Tuning a minibinder against a HIT family protein

The starting design is a 77-residue minibinder that rests its first helix against a HIT family protein from Pyrobaculum and pairs its first strand with a strand of that target. All structures here, and every verdict on whether binding rises, falls or holds steady, are computed rather than measured.

Target sequence: MEPWASVEVAERPFNGGHVVIRLKKSIFELSEAELKRLKGLIDSLIKLEKEEFSPEGFNIYITGEEIHIIPRWCGDINVAFFGGIKVIPLSNDDVKENIINKLQ

Starting binder: SPPLLRVLRFMFDLFISPMKAGDNVEIIADWPAREVPGLPEDLIEVTAEQEDSGVPFVARLFRLPGDRYRIVLRRAQ

Structure prediction before any mutation:
């Protein structure tokens, strides 16, 4: 795990399996090498999400210090932007056990 | 290379790789404009489409209310 990044289960997930990468510095301050390692981390998370929960796609939301990885399935509705939520129910403990704890 | 360009390349790589593997991916970045180095203050919207990657996509950059910028990468319809 890079010293400038940590991975957490989203406290208020937009969908089941939602994880957050928290950066300890702005994404604009990461070097090309650090960005490559960040991509590697995201690729690993996507692989784990696909293996455990079989999502059909992902929304990735990026701010200066956070990256959200949000799995999507056919028929779900992400209401955070549009006024209604249909959340695929996955427990945060299951996401922690099957995604976070299996990193590395 | 300039920090904005490095991050834009990172976002493109992050989008293209899963899309070539058949995943449906959408990427949205959202920052206060003052946190984006080298961003022109008068930029309102840019749309780019590129098919050289083998994945048809749309890249849109918007100036939002509250002095914010949003970048969206998604599959072209």
């Amino acid at each position: 795990m890079e010293p400038w990044a940590s991975v957490e289960v989203a406290e208020r997930p937009f969908n089941g399996g939602h994880v957050v990468i928290r950066l300890k510095k702005s994404i604009f301050e990461l070097s090309e090498a650090e960005l490559k390692r960040l991509k590697g981390l995201i690729d690993s998370l996507i692989k784990l999400e696909k293996e455990e929960f079989s999502p059909e796609g992902f929304n990735i939301y990026i701010t200066g210090e956070e990256i959200h990885i949000i799995p999507r399935w056919c028929g779900d509705i992400n209401v955070a932007f549009f006024g209604g939520i249909k959340v695929i129910p996955l427990s945060n403990d299951d996401v922690k056990e099957n995604i976070i704890n299996k990193l590395q | 290379s300039p920090p904005l360009l490095r991050v834009l390349r990172f976002m493109f790589d992050l989008f293209i790789s899963p899309m070539k593997a058949g995943d449906n991916v959408e990427i949205i970045a959202d920052w206060p404009a003052r946190e984006v180095p080298g961003l022109p203050e008068d930029l309102i919207e840019v749309t780019a489409e590129q098919e050289d990657s083998g994945v048809p996509f749309v890249a849109r950059l918007f100036r939002l209310p509250g002095d914010r910028y949003r970048i969206v990468l998604r599959r072209a319809q």

The binder's N24, E26, I28 and D30 form a ladder of backbone hydrogen bonds with target F58, I60 and I62. On the binder's helix, F10 nestles among target I27, L35, L38, K39 and I42. Binder R9 and D23 make salt bridges with target E32 and K50, respectively. Each step mutates the best design so far and is judged against it.

Step 1. Are L4K and L14Y together good or bad for predicted binding?

Result: Bad, by a wide margin. On the binder's helix, K4 leans on target F28. Y14 hydrogen-bonds to target D43 but gives up leucine's contact with target I60, while binder F10 loses target I27 and I42. The larger ring may disturb the neighboring nonpolar packing.

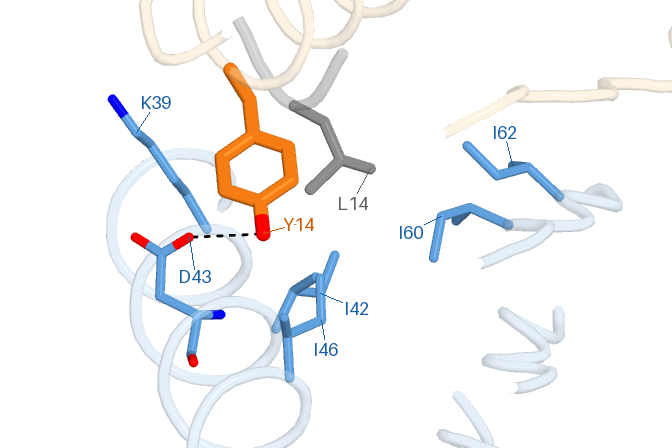
L14Y near target K39, I42, D43 and I60, with the old side chain gray, the new one orange and target residues blue. Only one of the repeated predictions is pictured each time, with dashes for its possible hydrogen bonds; only those that persist from model to model count as bonds in the text.

Step 2. If we swap in A29L and D30G, is the binder expected to hold the target any differently?

Result: Yes, its predicted hold is far weaker. Both strand positions let go of target I62, and D30's contacts with target Y61 vanish. At the strand's other end, binder D23 loses its salt bridge and N24 its backbone bond. Flexible glycine, bulkier leucine or both may loosen the pairing.

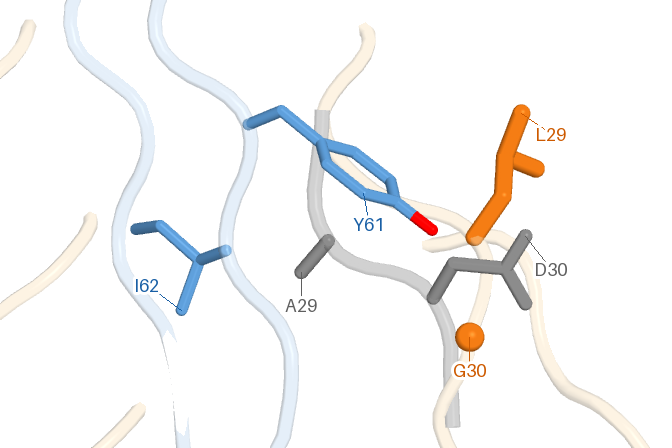
A29L and D30G beside target Y61 and I62.

Step 3. Would you say I28M with D30L hurts or helps modelled binding?

Result: It hurts greatly. The strand's backbone bonds survive, but position 28 stops packing against target Y61 and position 30 can no longer hydrogen-bond to that tyrosine. This suggests that side chains matter even when the ladder is intact.

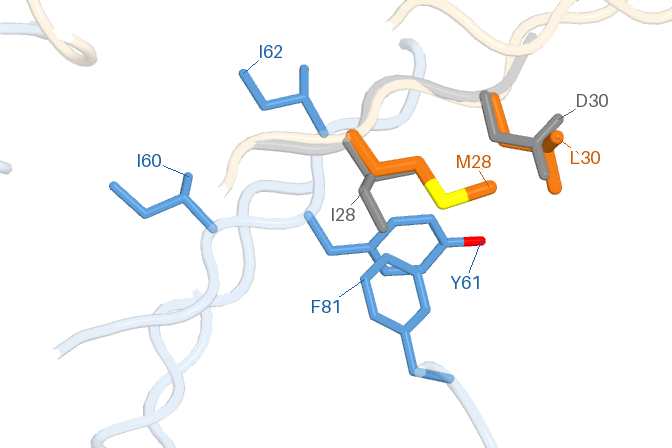
I28M and D30L with target I60, Y61, I62 and F81.

Step 4. Good or bad for computed binding: L14F with E26M?

Result: Very bad. F14 keeps leucine's partners, target I42 and I60, and adds target K39. M26 keeps its backbone bonds but cannot make glutamate's hydrogen bond to target N59. These modest changes do not explain so large a drop.

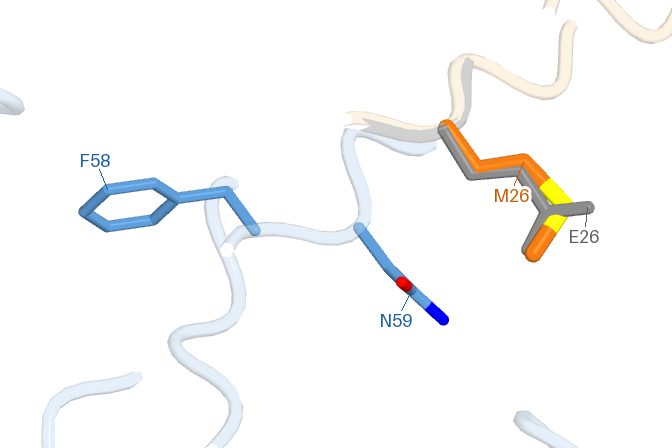
E26M next to target F58 and N59.

Step 5. With P18R and I28T swapped in, does the predicted grip change?

Result: Yes, it improves, and this becomes the best design so far. P18 had no stable partner, whereas R18 forms a salt bridge with target D43 and lies against target I46. Binder S17 gains a hydrogen bond to target K39, and T28 preserves isoleucine's contacts. The charge pair, and perhaps removing proline from a helix, could explain the gain, though neither mutation is tested alone.

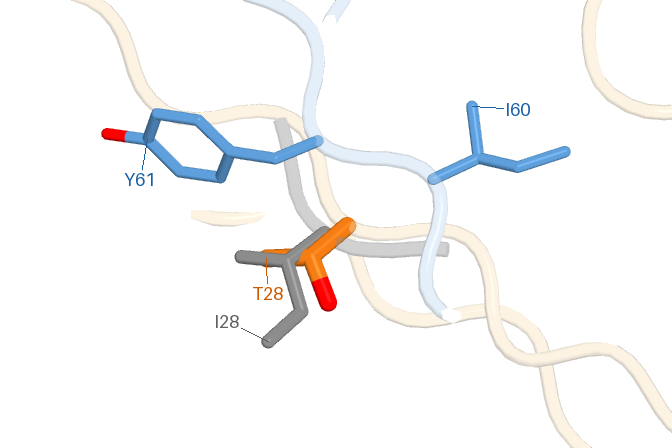
I28T alongside target I60 and Y61.

Step 6. Do R9H and L14K hurt or help predicted binding?

Result: They hurt severely. The variant cannot be placed on the target with any certainty, so its contacts are unknown. It removes the arginine that paired with target E32 and puts a charge where leucine met target I42, and either could unseat the helix.

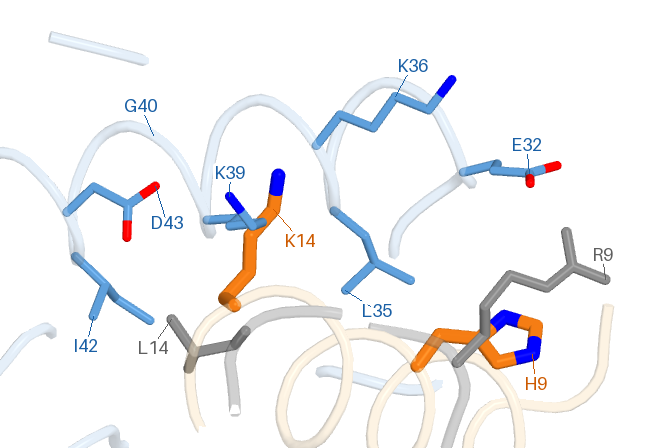
R9H and L14K overlaid on the earlier design's pose, near target E32, K39 and I42.

Step 7. Is L14R with V25A good or bad for modelled binding?

Result: Very bad. Binder L14 and V25 rested on target I42 and F58, respectively. Their replacements find no lasting partner, and the binder sits differently. Charging one nonpolar side chain and trimming another probably removes support for the original placement.

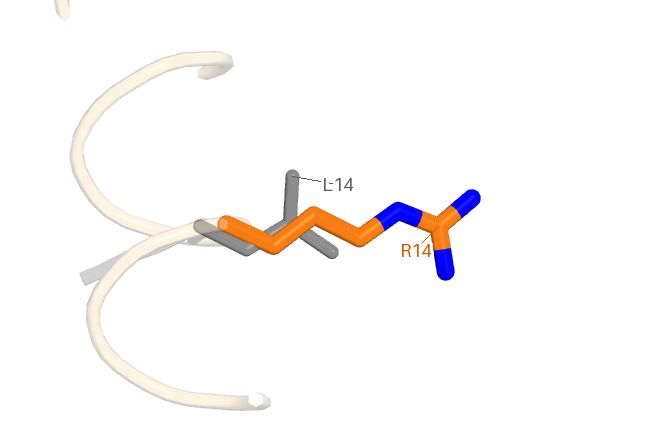
L14R with the old binder overlaid on the new pose and no target residue near enough to draw.

Step 8. If D30T and W31T go in, should we expect a different hold?

Result: Yes, a much weaker one is predicted, with no reliable placement. Binder D30 had lain against target Y61, while W31 touched target F28 and hydrogen-bonded to the backbone of target T63. Threonine may be too small to replace the ring at this end of the strand.

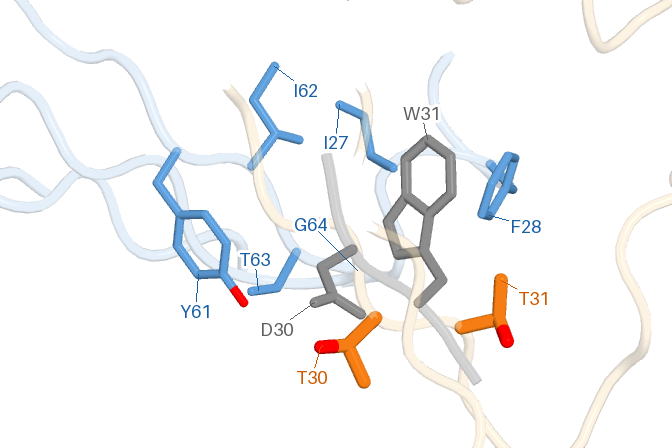
D30T and W31T overlaid on the earlier design's pose, near target F28, Y61, I62 and T63.

Step 9. Can you say whether F10D with A29I hurts or helps computed binding?

Result: Neither, so the step 5 design stays. Of phenylalanine's many partners, D10 retains only target L35, while I29 still meets target I62. Binder M11 now reaches target K39 and I42, which may offset the loss of a well-packed ring.

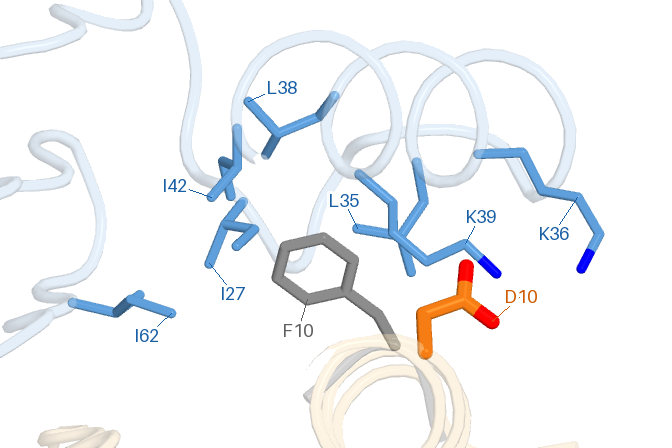
F10D among target I27, L35, L38, K39 and I42.

Step 10. Good or bad for predicted binding: F10Y with V25M?

Result: Bad. M25 keeps target F58 and adds target I60, but Y10 loses target I27 and I42. The added hydroxyl may keep the ring from settling into this nonpolar patch, although the methionine could also be responsible.

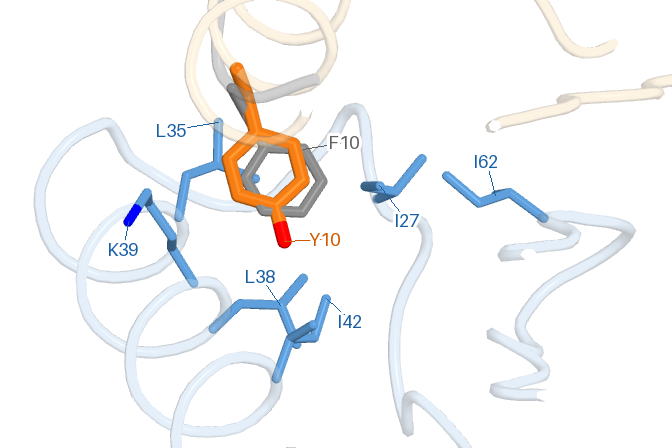
F10Y facing target I27, L35, L38, K39 and I42.

Step 11. If we swap in E26V and T28I, does the modelled binder hold on any differently?

Result: Not really, and neither mutation is kept. Both positions retain their backbone bonds. The restored I28 touches target F81 as well as Y61, while binder A29 loses target I62. Since undoing I28T costs little here, P18R looks the likelier source of the gain in step 5.

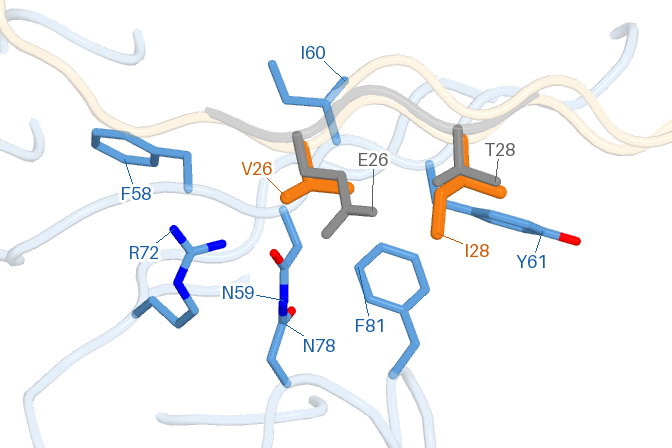
E26V and T28I along target F58, I60, Y61 and F81.

Step 12. Are L4M and E26D expected to hurt or help binding?

Result: Neither, in the prediction, so both are set aside. M4 rests against target F28, which leucine only grazed, and D26 adds a salt bridge with target R72. Contacts at an exposed edge often earn little because water competes for them, which may apply to this charge pair.

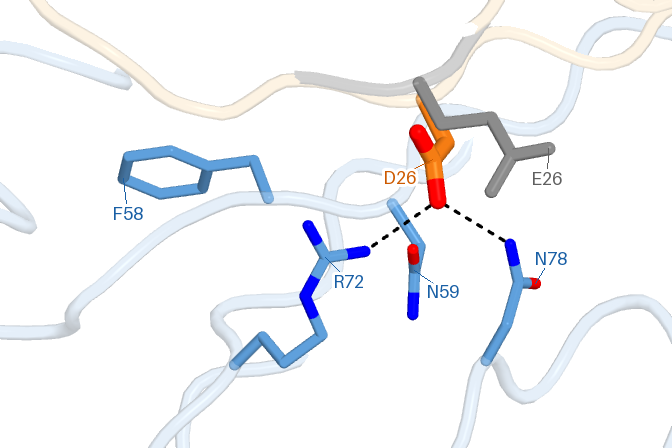
E26D near target F58, N59 and R72.

Step 13. Is E26I with W31F good or bad for computed binding?

Result: Good, and both join P18R and I28T in the best design so far. I26 keeps the backbone bonds to target F58 and I60. F31 gives up tryptophan's hydrogen bond but touches target I62 along with F28 and T63, and binder D30 regains its hydrogen bond to target Y61. The smaller ring may fit more snugly, and branched isoleucine generally suits strands, but their shares cannot be separated.

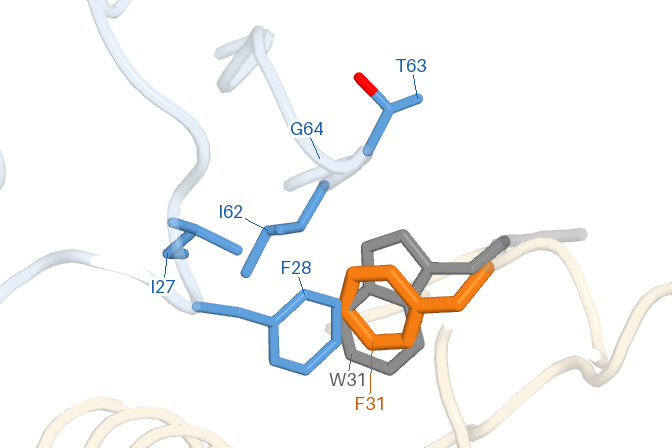
W31F beside target F28, I62 and T63.

Step 14. Does swapping in S17Q and I27W alter the predicted hold?

Result: Yes, it weakens sharply. Q17 still hydrogen-bonds to target K39, and W27 extends from target I60 to I62. However, binder F10 loses target I42, V25 loses target F58, and F31 loses target T63. A bulky ring in mid-strand plausibly pries its neighbors away.

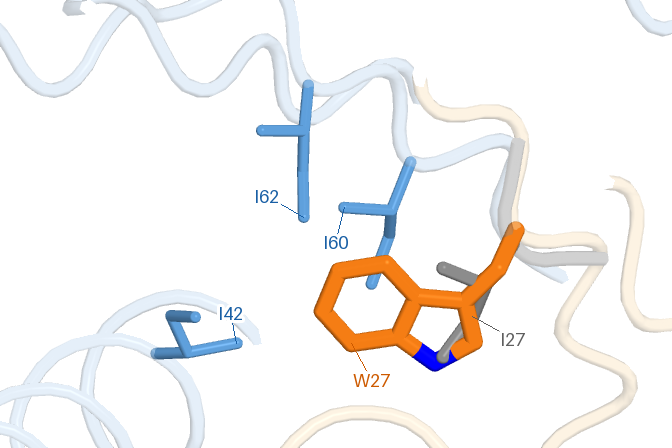
Binder mutation I27W against target I42, I60 and I62.

Step 15. Would you say P3M with D23A hurts or helps modelled binding?

Result: It hurts. M3 only brushes target F28, where proline sat closely. In the binder's loop, A23 cannot form aspartate's salt bridge with target K50 and makes only glancing contacts. Either loss could account for the decline.

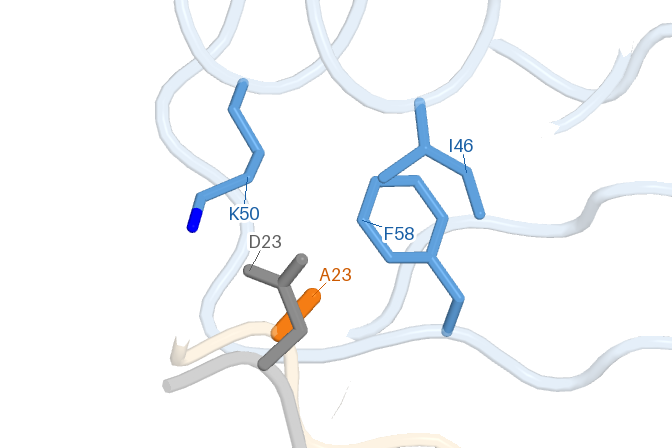
D23A near target I46, K50 and F58.

Step 16. Good or bad for predicted binding: F10R with A29E?

Result: Bad, by a lot. R10 leaves most of phenylalanine's patch and hydrogen-bonds to the backbone of target L30, while E29 trades target I62 for F28. The binder shifts, and its P3 and R6 lose contacts. Two new charges seem poorly suited to this largely nonpolar surface.

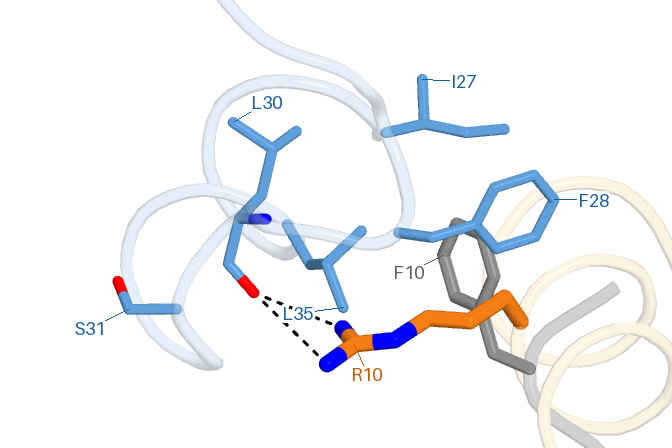
F10R with the old binder overlaid on the new pose, near target F28, L30 and L35.

Step 17. If we introduce L14Y and D23W, is the computed grip any different?

Result: Yes, it loosens. W23 lies against target K50 and F58 but forfeits the salt bridge. As in step 1, Y14 hydrogen-bonds to target D43 while binder F10 loses target I27 and I42. Seeing this with two different companion mutations strengthens the inference that tyrosine displaces its neighbor.

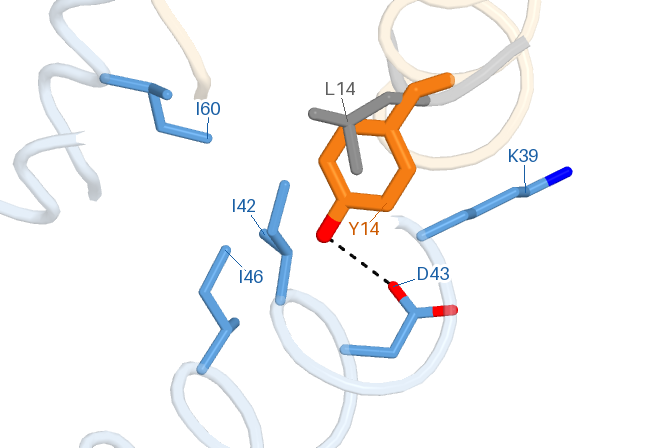
L14Y among target K39, I42, D43, I46 and I60.

Step 18. Do F10I and F31L hurt or help predicted binding?

Result: They hurt badly. I10 reaches only target F28 and L35, and L31 retains only target F28. The binder slides, costing its P3 and R6 contacts. Both replacements are nonpolar, so size and shape appear to matter too.

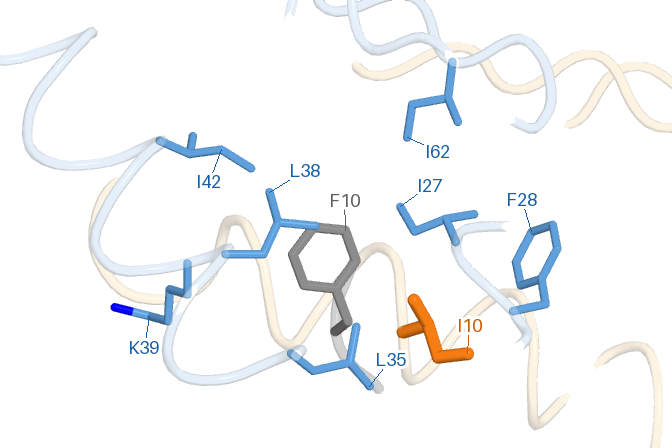
F10I with target I27, F28, L35, L38 and I42.

Step 19. Are R18L and D30S good or bad for modelled binding?

Result: Bad. L18 still touches target I46 but loses the salt bridge with target D43. S30 keeps its packing and backbone bond but loses the hydrogen bond to target Y61. With the packing preserved, the missing polar links are the likely cause.

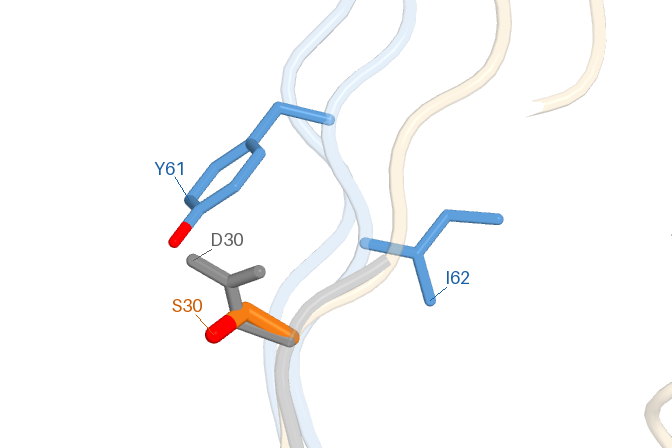
D30S beside target Y61 and I62.

The best design overall comes from step 13 and carries P18R, E26I, I28T and W31F. It is predicted to bind better than the start, and its interface is modelled with confidence.

Final binder: SPPLLRVLRFMFDLFISRMKAGDNVIITADFPAREVPGLPEDLIEVTAEQEDSGVPFVARLFRLPGDRYRIVLRRAQ

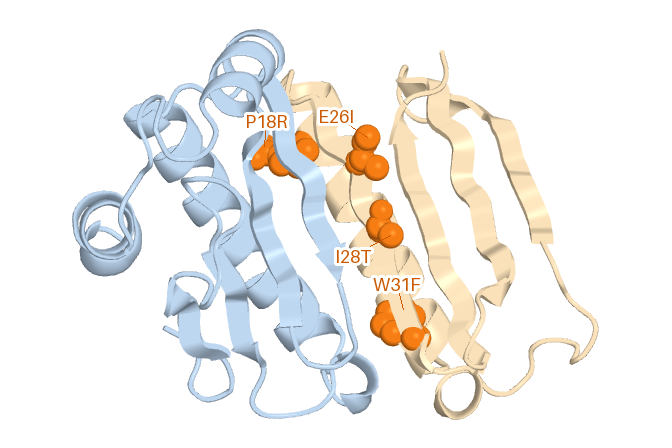
The whole final complex, with the target pale blue, the binder pale orange and side chains that differ from the start as orange spheres.

The predictions favor a binder strand whose positions 24, 26, 28 and 30 pair with the backbone of target F58, I60 and I62. Position 26 accepts several side chains, and 28 accepts threonine or isoleucine. Between these rungs, the favored design has modest nonpolar residues at 25, 27 and 29, followed by an aromatic ring at 31 against target F28. Its helix offers leucine at 14 to target I42 and phenylalanine at 10 to the patch around target L35, although one variant with aspartate at 10 breaks even. Around this core, the predictions favor arginine at 18 for target D43, aspartate at 23 for target K50 and aspartate at 30 for target Y61.

Because mutations come in pairs, these preferences are inferences. Still, every variant replacing binder L14 or D30 fares worse. The predictions argue against rings or positive charges at 14, great bulk at 27, small replacements for the ring at 31, and giving up the salt bridges at 18 and 23.